User: The target is a DUF6922 domain-containing protein from Bacteria candidate phyla: MKKKKMSLPQNNAAQFRHLFWFLNAGKLDVSQDKNLIIHQVLSHGSMDDVRRLFQMYGQPTIRREFKKPKPGLYYPSILNFVQYLLGVKKLDKKKYLKKIYAAPLRNFRR

The starting design is an 82-residue minibinder: MLDEFEKKAVEFLKKLLKENSIEVLIFLYQYGDPSGSKEFIKKIYETVKENANEKFMEKVEKKGLEKEFEEILEKIEKLAKQ

The two are predicted to dock like this:
């Protein structure tokens, strides 16, 4: 895997390291791992994280990658908001939703 | 001044409240945090206060989430005043 190095901060996945607690964000490649990065930021990122994501990839790339689902990442309200934010009209939501939200609100206190 | 992302989040929150959706709490937990602009956090707080109706509060009560709702709203209020 070759890292694509750019002079601008928005091309560095390290700005999202707080969302990748399960791995070293320095091992993420902006190009090769874009689907993972986009889904993680959309599903768990703050409003500021989302803004930075759009600066890094642009709306067309984000919408395209979002339509390639990753299972088990989204709470329903967040998925519905992301769908609204990206202007996606039709979505098979079962392919995106968290499987373990049976006790949802008590488990999400941060 | 709210940016386009923040404006869409506020509009979506209003929609959730008008639909009496308990999913408001998840939305608030994710976007009602310190990384948001002070203006955005203030607008989120105001939106909940202005749009949480009797039917929404009844659903919160039926789900046993009154304390959780009060806690997140209080947290957001404190952030808005910092």
């Amino acid at each position: 895997m070759k890292k694509k190095k750019m002079s601008l901060p928005q091309n560095n996945a390290a700005q999202f390291r707080h969302l990748f607690w399960f791995l070293n964000a320095g091992k993420l490649d902006v190009s090769q791992d874009k689907n993972l990065i986009i889904h993680q930021v959309l599903s768990h990122g703050s409003m500021d994280d989302v803004r930075r994501l759009f600066q890094m990839y642009g709306q067309p790339t984000i919408r395209r990658e979002f339509k390639k689902p990753k299972p088990g990442l989204y709470y329903p309200s967040i998925l519905n908001f992301v769908q609204y934010l990206l202007g996606v009209k039709k979505l098979d939501k079962k392919k995106y939703l968290k499987k373990i939200y049976a006790a949802p609100l008590r488990n999400f206190r941060r | 001044m709210l940016d386009e992302f923040e404006k869409k989040a506020v509009e979506f929150l209003k929609k959730l409240l008008k639909e009496n959706s308990i999913e408001v709490l998840i939305f608030l937990y994710q976007y009602g945090d310190p990384s948001g602009s002070k203006e955005f956090i203030k607008k989120i707080y105001e939106t909940v206060k202005e749009n949480a109706n009797e039917k929404f509060m009844e659903k919160v009560e039926k789900k046993g989430l009154e304390k959780e709702f009060e806690e997140i709203l209080e947290k957001i209020e404190k952030l808005a005043k910092q």

What is the site like?

Expert: It is mostly helical. The target's Met47, Val50, Phe54, Ile78, Phe81, Tyr84 and Leu85 offer hydrophobic surface, alongside polar Ser46 and Ser77 and charged Asp48, Arg51 and Arg52. Every structure and effect here comes from a computed model of the interface, not from measurement.

User: The first mutant carries D3S, L28F and S37N. The binder's Asp3 forms a salt bridge with target Arg51, while Leu28 and Ser37 have no steady target contact. Which direction does predicted binding move?

Expert: Sharply downward. None of the new residues holds a target contact. The binder's Asp3 and Glu6 bridges to Arg51 both vanish, as do its Phe5 contact with target Met47 and Ser35 hydrogen bond to target Ser46. Losing charge pairing may contribute, but the changes aren't separated. The start remains the running best.

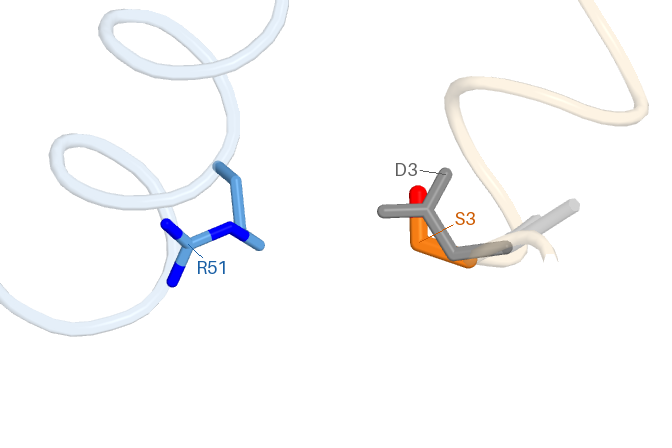
D3S near target Arg51, with the old side chain gray, the new one orange and target residues blue. In every panel, a dashed line is a polar contact in that particular model; the text counts only contacts that most of the models share.

User: Do D3F, A9K and L16F make a better or a worse binder? Besides Asp3's bridge, the binder's Ala9 rests on target Phe81 and its Leu16 grazes target Ser77.

Expert: A much worse one, by prediction. The model cannot place this mutant with confidence, so its contacts are unknown. A charged lysine may be unwelcome against Phe81's ring, though either other change could be responsible.

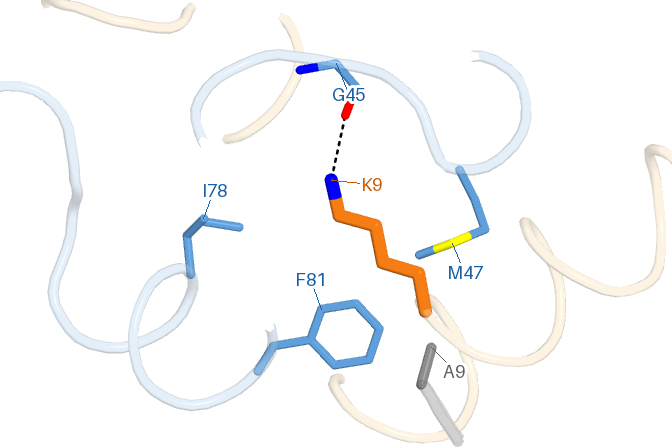
A9K with target Gly45, Met47, Ile78 and Phe81.

User: The binder's Ala9 and Phe27 both lie against target Phe81. Do A9F and F27I weaken or strengthen the grip?

Expert: They weaken it in the model. The new Phe9 reaches target Met47 as well as Phe81, but Ile27 leaves Phe81 and only brushes target Ser77 and Ile78. The binder's Ser35 also loses its hydrogen bond. Perhaps a ring added at 9 cannot replace the one removed at 27.

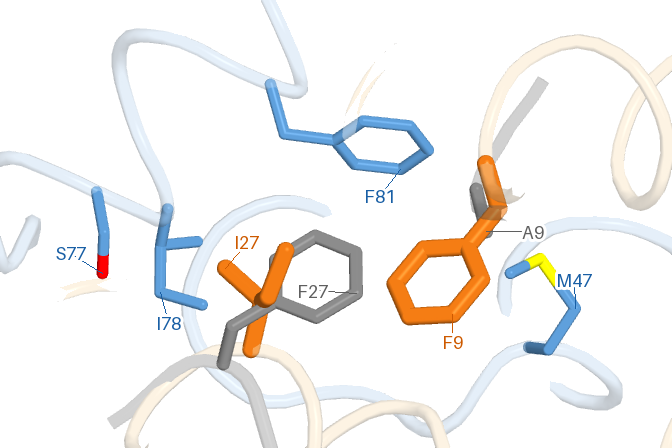
F27I and A9F with target Met47, Ser77, Ile78 and Phe81.

User: What is the expected effect of F5I with I72V? The binder's Phe5 sits among target Met47, Val50, Arg51, Phe54 and Leu85, while Ile72 has no steady target contact.

Expert: They are expected to enhance binding, and this mutant becomes the running best. Ile5 keeps the four hydrophobic partners without touching Arg51, and the binder's Glu6 gains contact with Met47. A compact, branched side chain may fit this patch better than a ring. Val72 makes no contact, but an indirect contribution remains possible.

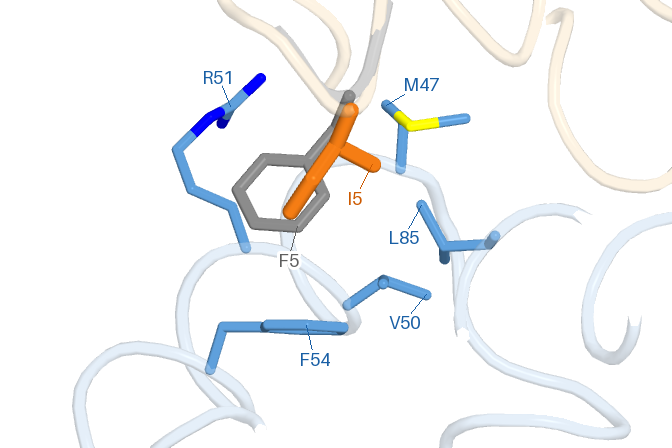
F5I with target Met47, Val50, Arg51, Phe54 and Leu85.

User: On that design, which way does predicted binding go with G36K, S37N and K63E? None of the three old residues steadily touches the target.

Expert: Upward, so these changes are carried forward too. The binder's Lys36 makes a backbone hydrogen bond with target Asp48, although its positive charge lies near target Arg52. Asn37 and Glu63 make no steady contact, and binder Ser35 gives up target Ser46, bonding to Asp48 in this new running best. Anchoring the loop at Asp48 plausibly helps, but no change is isolated.

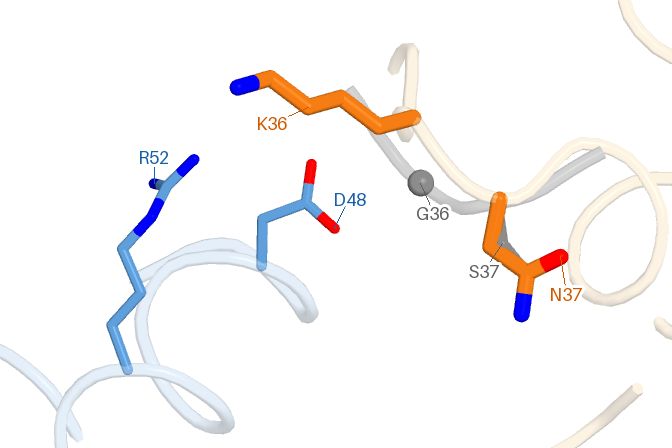
G36K and S37N near target Asp48 and Arg52, with the old binder laid onto the new pose.

User: Is the running best better or worse with I22V, V24G and F69L? These binder positions also lack steady target contacts.

Expert: Far worse, the model predicts. The replacements make no contact either, but binder Ile5 picks up target Met47 and binder Ile26 loses target Ile78. All three side chains shrink, and glycine favors helices poorly, so the binder's second helix may be less well supported.

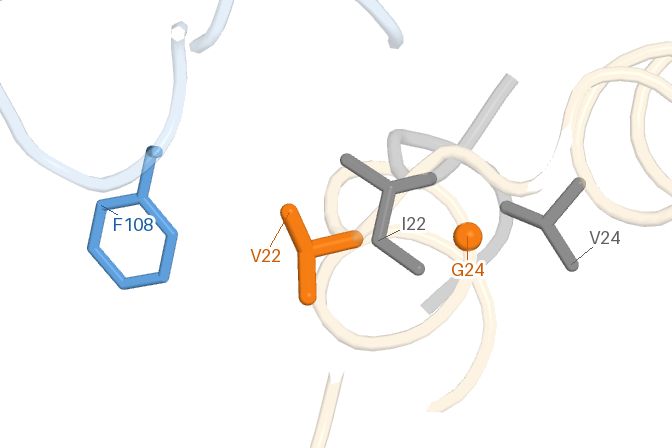
I22V and V24G with target Phe108.

User: Do K15M and V24G loosen or tighten the grip? Neither Lys15 nor Val24 of the binder holds on to the target.

Expert: They loosen the predicted grip greatly. Neither new residue engages the target. Binder Ile5 loses target Val50, binder Ile26 trades target Ile78 for Leu105, and binder Leu16 settles on target Ser77. The recurring glycine and loss of Ile78 suggest a disturbed helix.

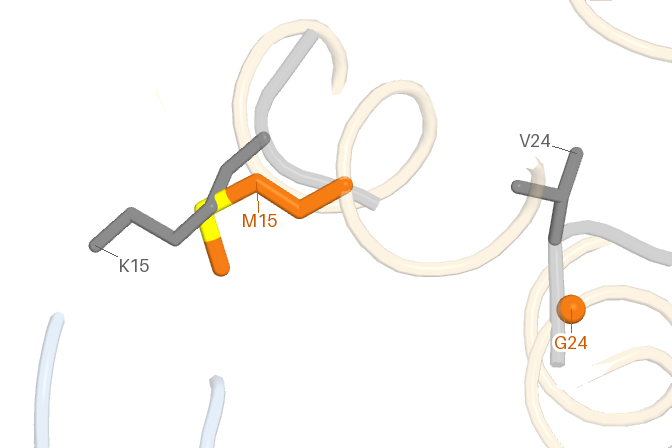
K15M and V24G, with no target residue close enough to draw.

User: What effect is expected from K15M and V24G plus P34K? The binder's Pro34 is a loop residue without steady target contact.

Expert: Binding is expected to diminish, though less than with the pair alone. Lys34 lightly touches target Ser46 and Asp48, and binder Ile5 gains target Met47, but binder Ile26 still loses target Ile78. P34K seems to soften the loss, perhaps by bringing positive charge near Asp48.

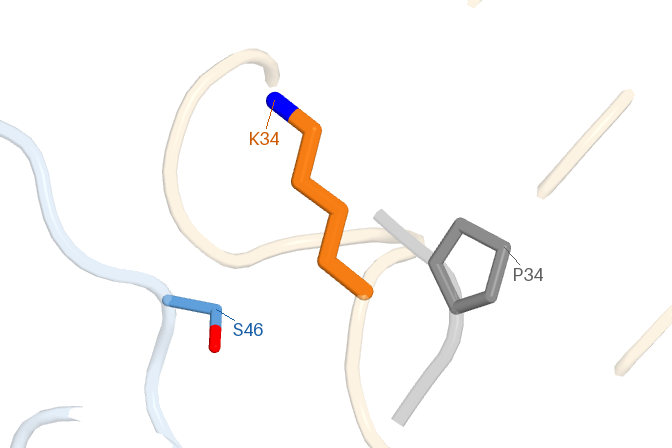
P34K beside target Ser46.

User: Where does predicted binding move with L28F, P34K and F69L? None of those binder positions has a steady target partner in the running best.

Expert: Downward. Lys34 just grazes target Ser46, while Phe28 and Leu69 make no contact. Binder Ile5 and Ala9 gain target Met47, and binder Ile26 gains target Leu105, but binder Lys36 loses its bond to target Asp48. That lost anchor may outweigh the added packing.

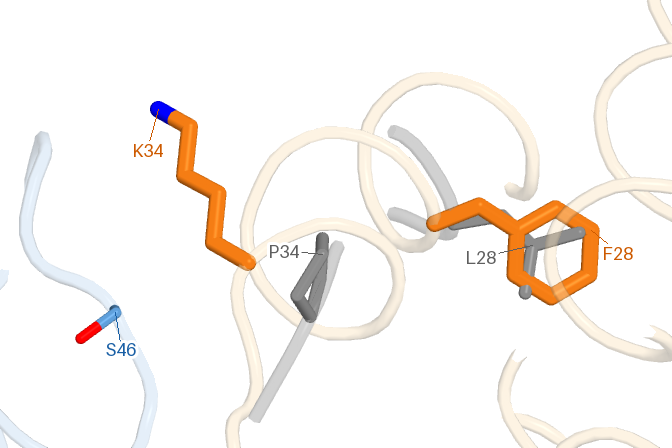
P34K and L28F with target Ser46, the old binder laid onto the new pose.

User: Does F27I with Q82S give a better or a worse binder? Binder Phe27 leans on target Phe81, and the terminal Gln82 has no steady contact.

Expert: A much worse predicted binder. Ile27 lies against target Ser77 and Ile78 instead of Phe81, and Ser82 makes no contact. Binder Ile5 gains target Met47, but binder Glu23 loses its backbone hydrogen bond with Ser77. Isoleucine probably lacks the reach and flat face that suit Phe81.

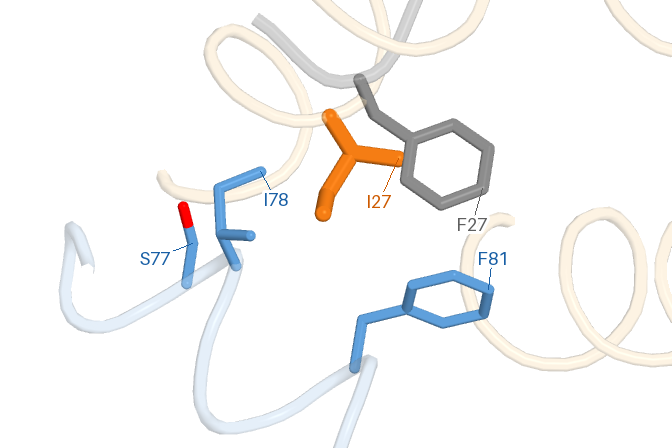
F27I with target Ser77, Ile78 and Phe81.

User: Do F27I and K81N weaken or strengthen the grip? The binder's own Lys81 has no steady target contact, unlike its Phe27 on target Phe81.

Expert: They weaken it greatly in the prediction. Asn81 makes no contact, and Ile27 again moves onto target Ser77 and Ile78. Binder Glu23 loses the same bond, binder Ile5 loses target Val50, and binder Ile26 swaps target Tyr75 for Ser77 and Pro104. A similar drop with a different companion change points toward F27I.

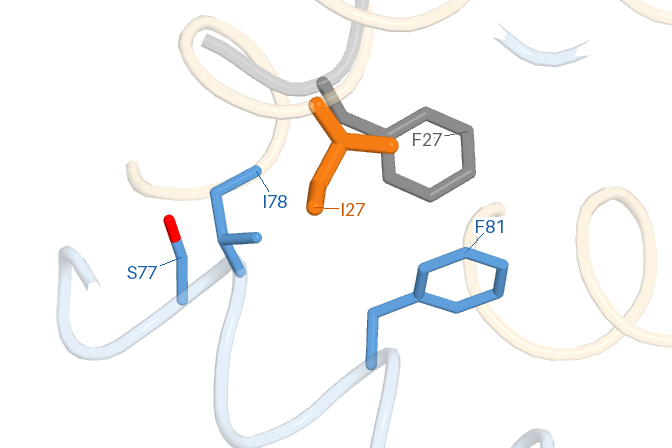
F27I alongside target Ser77, Ile78 and Phe81.

User: What should I expect from Y31M, S35K and K36R? Binder Tyr31 spans target Ser46, Met47, Ile78 and Phe81. Binder Ser35 and Lys36 bond to target Asp48, with Lys36 near target Arg52.

Expert: Much diminished binding is expected. Met31 keeps only Met47 and Phe81. Lys35 makes a backbone hydrogen bond with Asp48, but Arg36 scarcely reaches Asp48 or Arg52. Binder Ile5, Glu23 and Ile26 each lose a contact too. Slender methionine may not fill tyrosine's space, although the loop changes could share the blame.

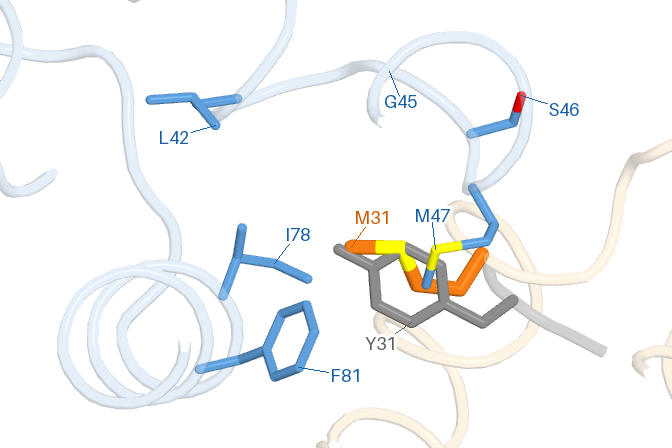
Y31M with target Leu42, Gly45, Ser46, Met47, Ile78 and Phe81.

User: Which direction does predicted binding take with E11M, E23Q and Y31T? Binder Glu11 brushes target Tyr84, Glu23 contacts target Pro76 and hydrogen-bonds to Ser77, and Tyr31 has those four partners.

Expert: Steeply downward. No reliable bound arrangement emerges, so there are no contacts to read. Threonine is probably too small to cover tyrosine's patch, and neutral glutamine may accept Ser77's hydrogen bond less well than glutamate, but neither is tested alone.

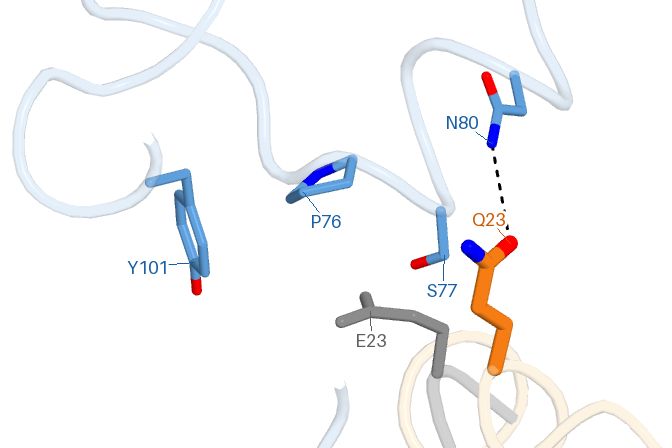
E23Q with target Pro76, Ser77, Asn80 and Tyr101.

User: Is the binder better or worse with E11D, F12L and I26L? Its Glu11 skims target Tyr84, Phe12 covers target Asn80, Phe81 and Tyr84, and Ile26 meets target Tyr75 and Ile78.

Expert: Far worse, as modelled. Asp11 packs against Tyr84 and hydrogen-bonds to it, but Leu12 retains only Phe81, and Leu26 exchanges Ile78 for target Leu105. Binder Phe27 loses Phe81, and binder Lys36 its bond to target Asp48. New contacts with target Leu105 and Phe108 apparently cannot make up for thinner central packing.

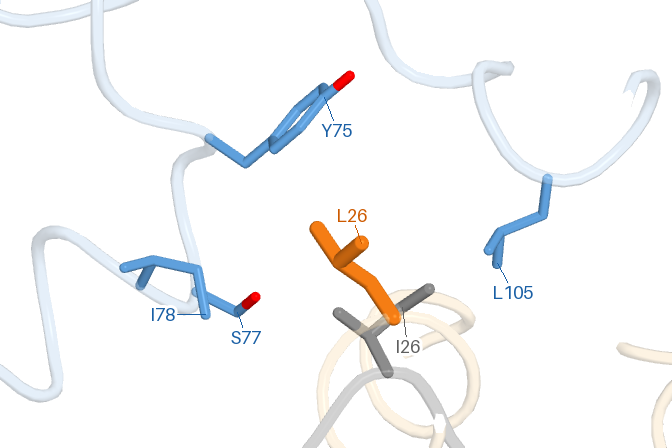
I26L with target Tyr75, Ser77, Ile78 and Leu105.

User: Does the grip tighten or loosen with F27I and L28F? Binder Phe27 contacts target Phe81, while Leu28 has no steady target partner.

Expert: It is predicted to loosen greatly. Ile27 only skims target Ser77, Ile78 and Phe81, and Phe28 makes no contact. Binder Glu23 and Lys36 lose their backbone hydrogen bonds. A ring one position along seemingly cannot stand in for Phe27.

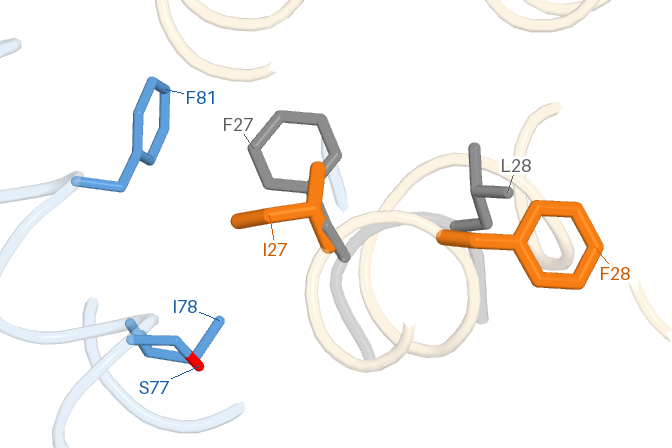
F27I and L28F with target Ser77, Ile78 and Phe81.

User: What is the expected effect of K15M with L28F, replacing two binder residues that have no steady target contact?

Expert: They are expected to diminish binding. Neither replacement engages the target. Binder Ala9 gains target Met47, but binder Phe27 loses target Phe81, and the Glu23 and Lys36 backbone bonds disappear. Extra bulk at 28 might shift neighboring residues, though the contacts don't establish the cause.

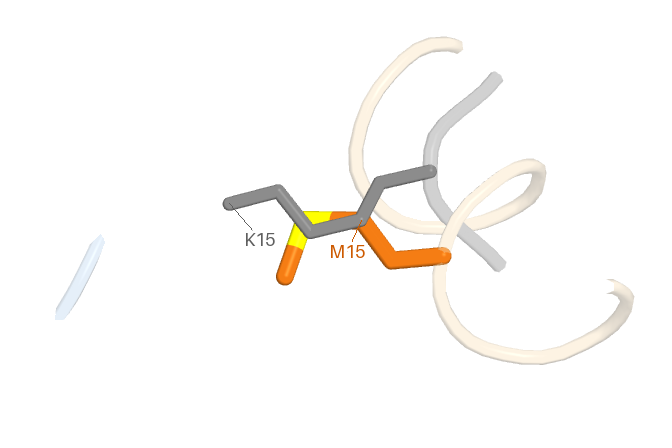
K15M, with no target residue near enough to draw.

User: Which way does predicted binding move with E6A and F12I? Binder Glu6 touches target Met47 and forms a salt bridge with Arg51, and Phe12 covers target Asn80, Phe81 and Tyr84.

Expert: Far downward. Ala6 loses both partners, and Ile12 keeps Phe81 and Tyr84 but not Asn80. Binder Glu23, Ile26 and Lys36 each lose a contact as well. Removing the charge pair and shrinking the hydrophobic face could both contribute.

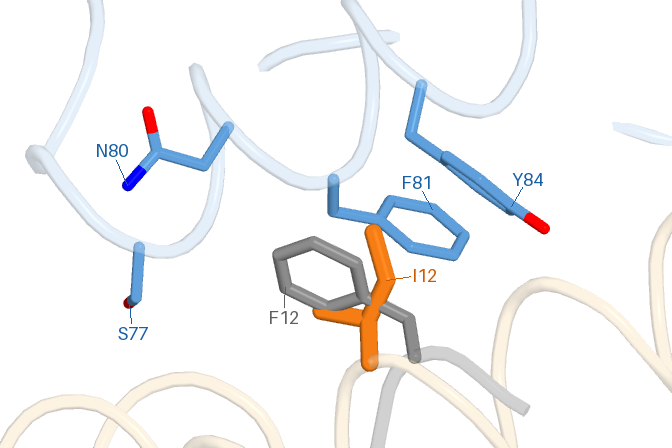
F12I with target Ser77, Asn80, Phe81 and Tyr84.

User: Which design is best overall, and what does this target want?

Expert: The best carries F5I, G36K, S37N, K63E and I72V. It is predicted to bind far better than the start, with a confidently modelled interface: MLDEIEKKAVEFLKKLLKENSIEVLIFLYQYGDPSKNKEFIKKIYETVKENANEKFMEKVEKEGLEKEFEEVLEKIEKLAKQ

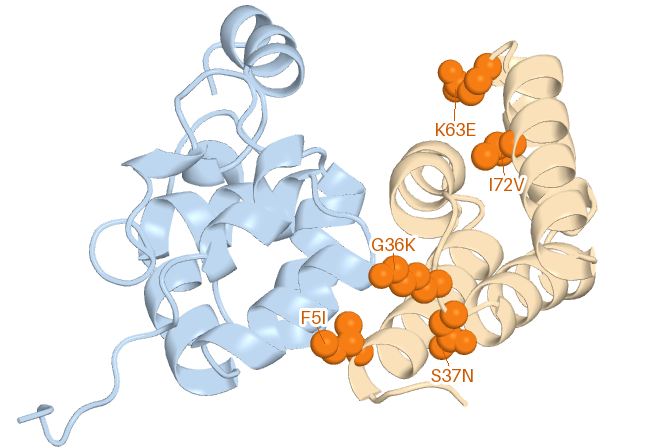
The whole final complex, with the target pale blue, the binder pale orange and side chains that differ from the start as orange spheres.

The predictions favor aromatic side chains at binder positions 12, 27 and 31 around target Phe81, with small Ala9 beside them. They favor branched hydrophobic residues at 5, against target Val50, Phe54 and Leu85, and at 26, against target Tyr75 and Ile78.

Polar contacts complete the favored design: binder Glu6 pairs with target Arg51, Glu23 bonds to target Ser77, and Ser35 and Lys36 hold target Asp48. Binder Gln30 bonds to the backbone of target Ser43 and Gly45, and binder Phe40 rests on target Met47, though neither was varied.

The predictions argue against replacing the three central rings with nonaromatic side chains, most consistently Phe27 with isoleucine. They also disfavor mutants with glycine at 24 or phenylalanine at 28, although neither position contacts the target. Since changes came in groups, these preferences for individual residues remain inferences.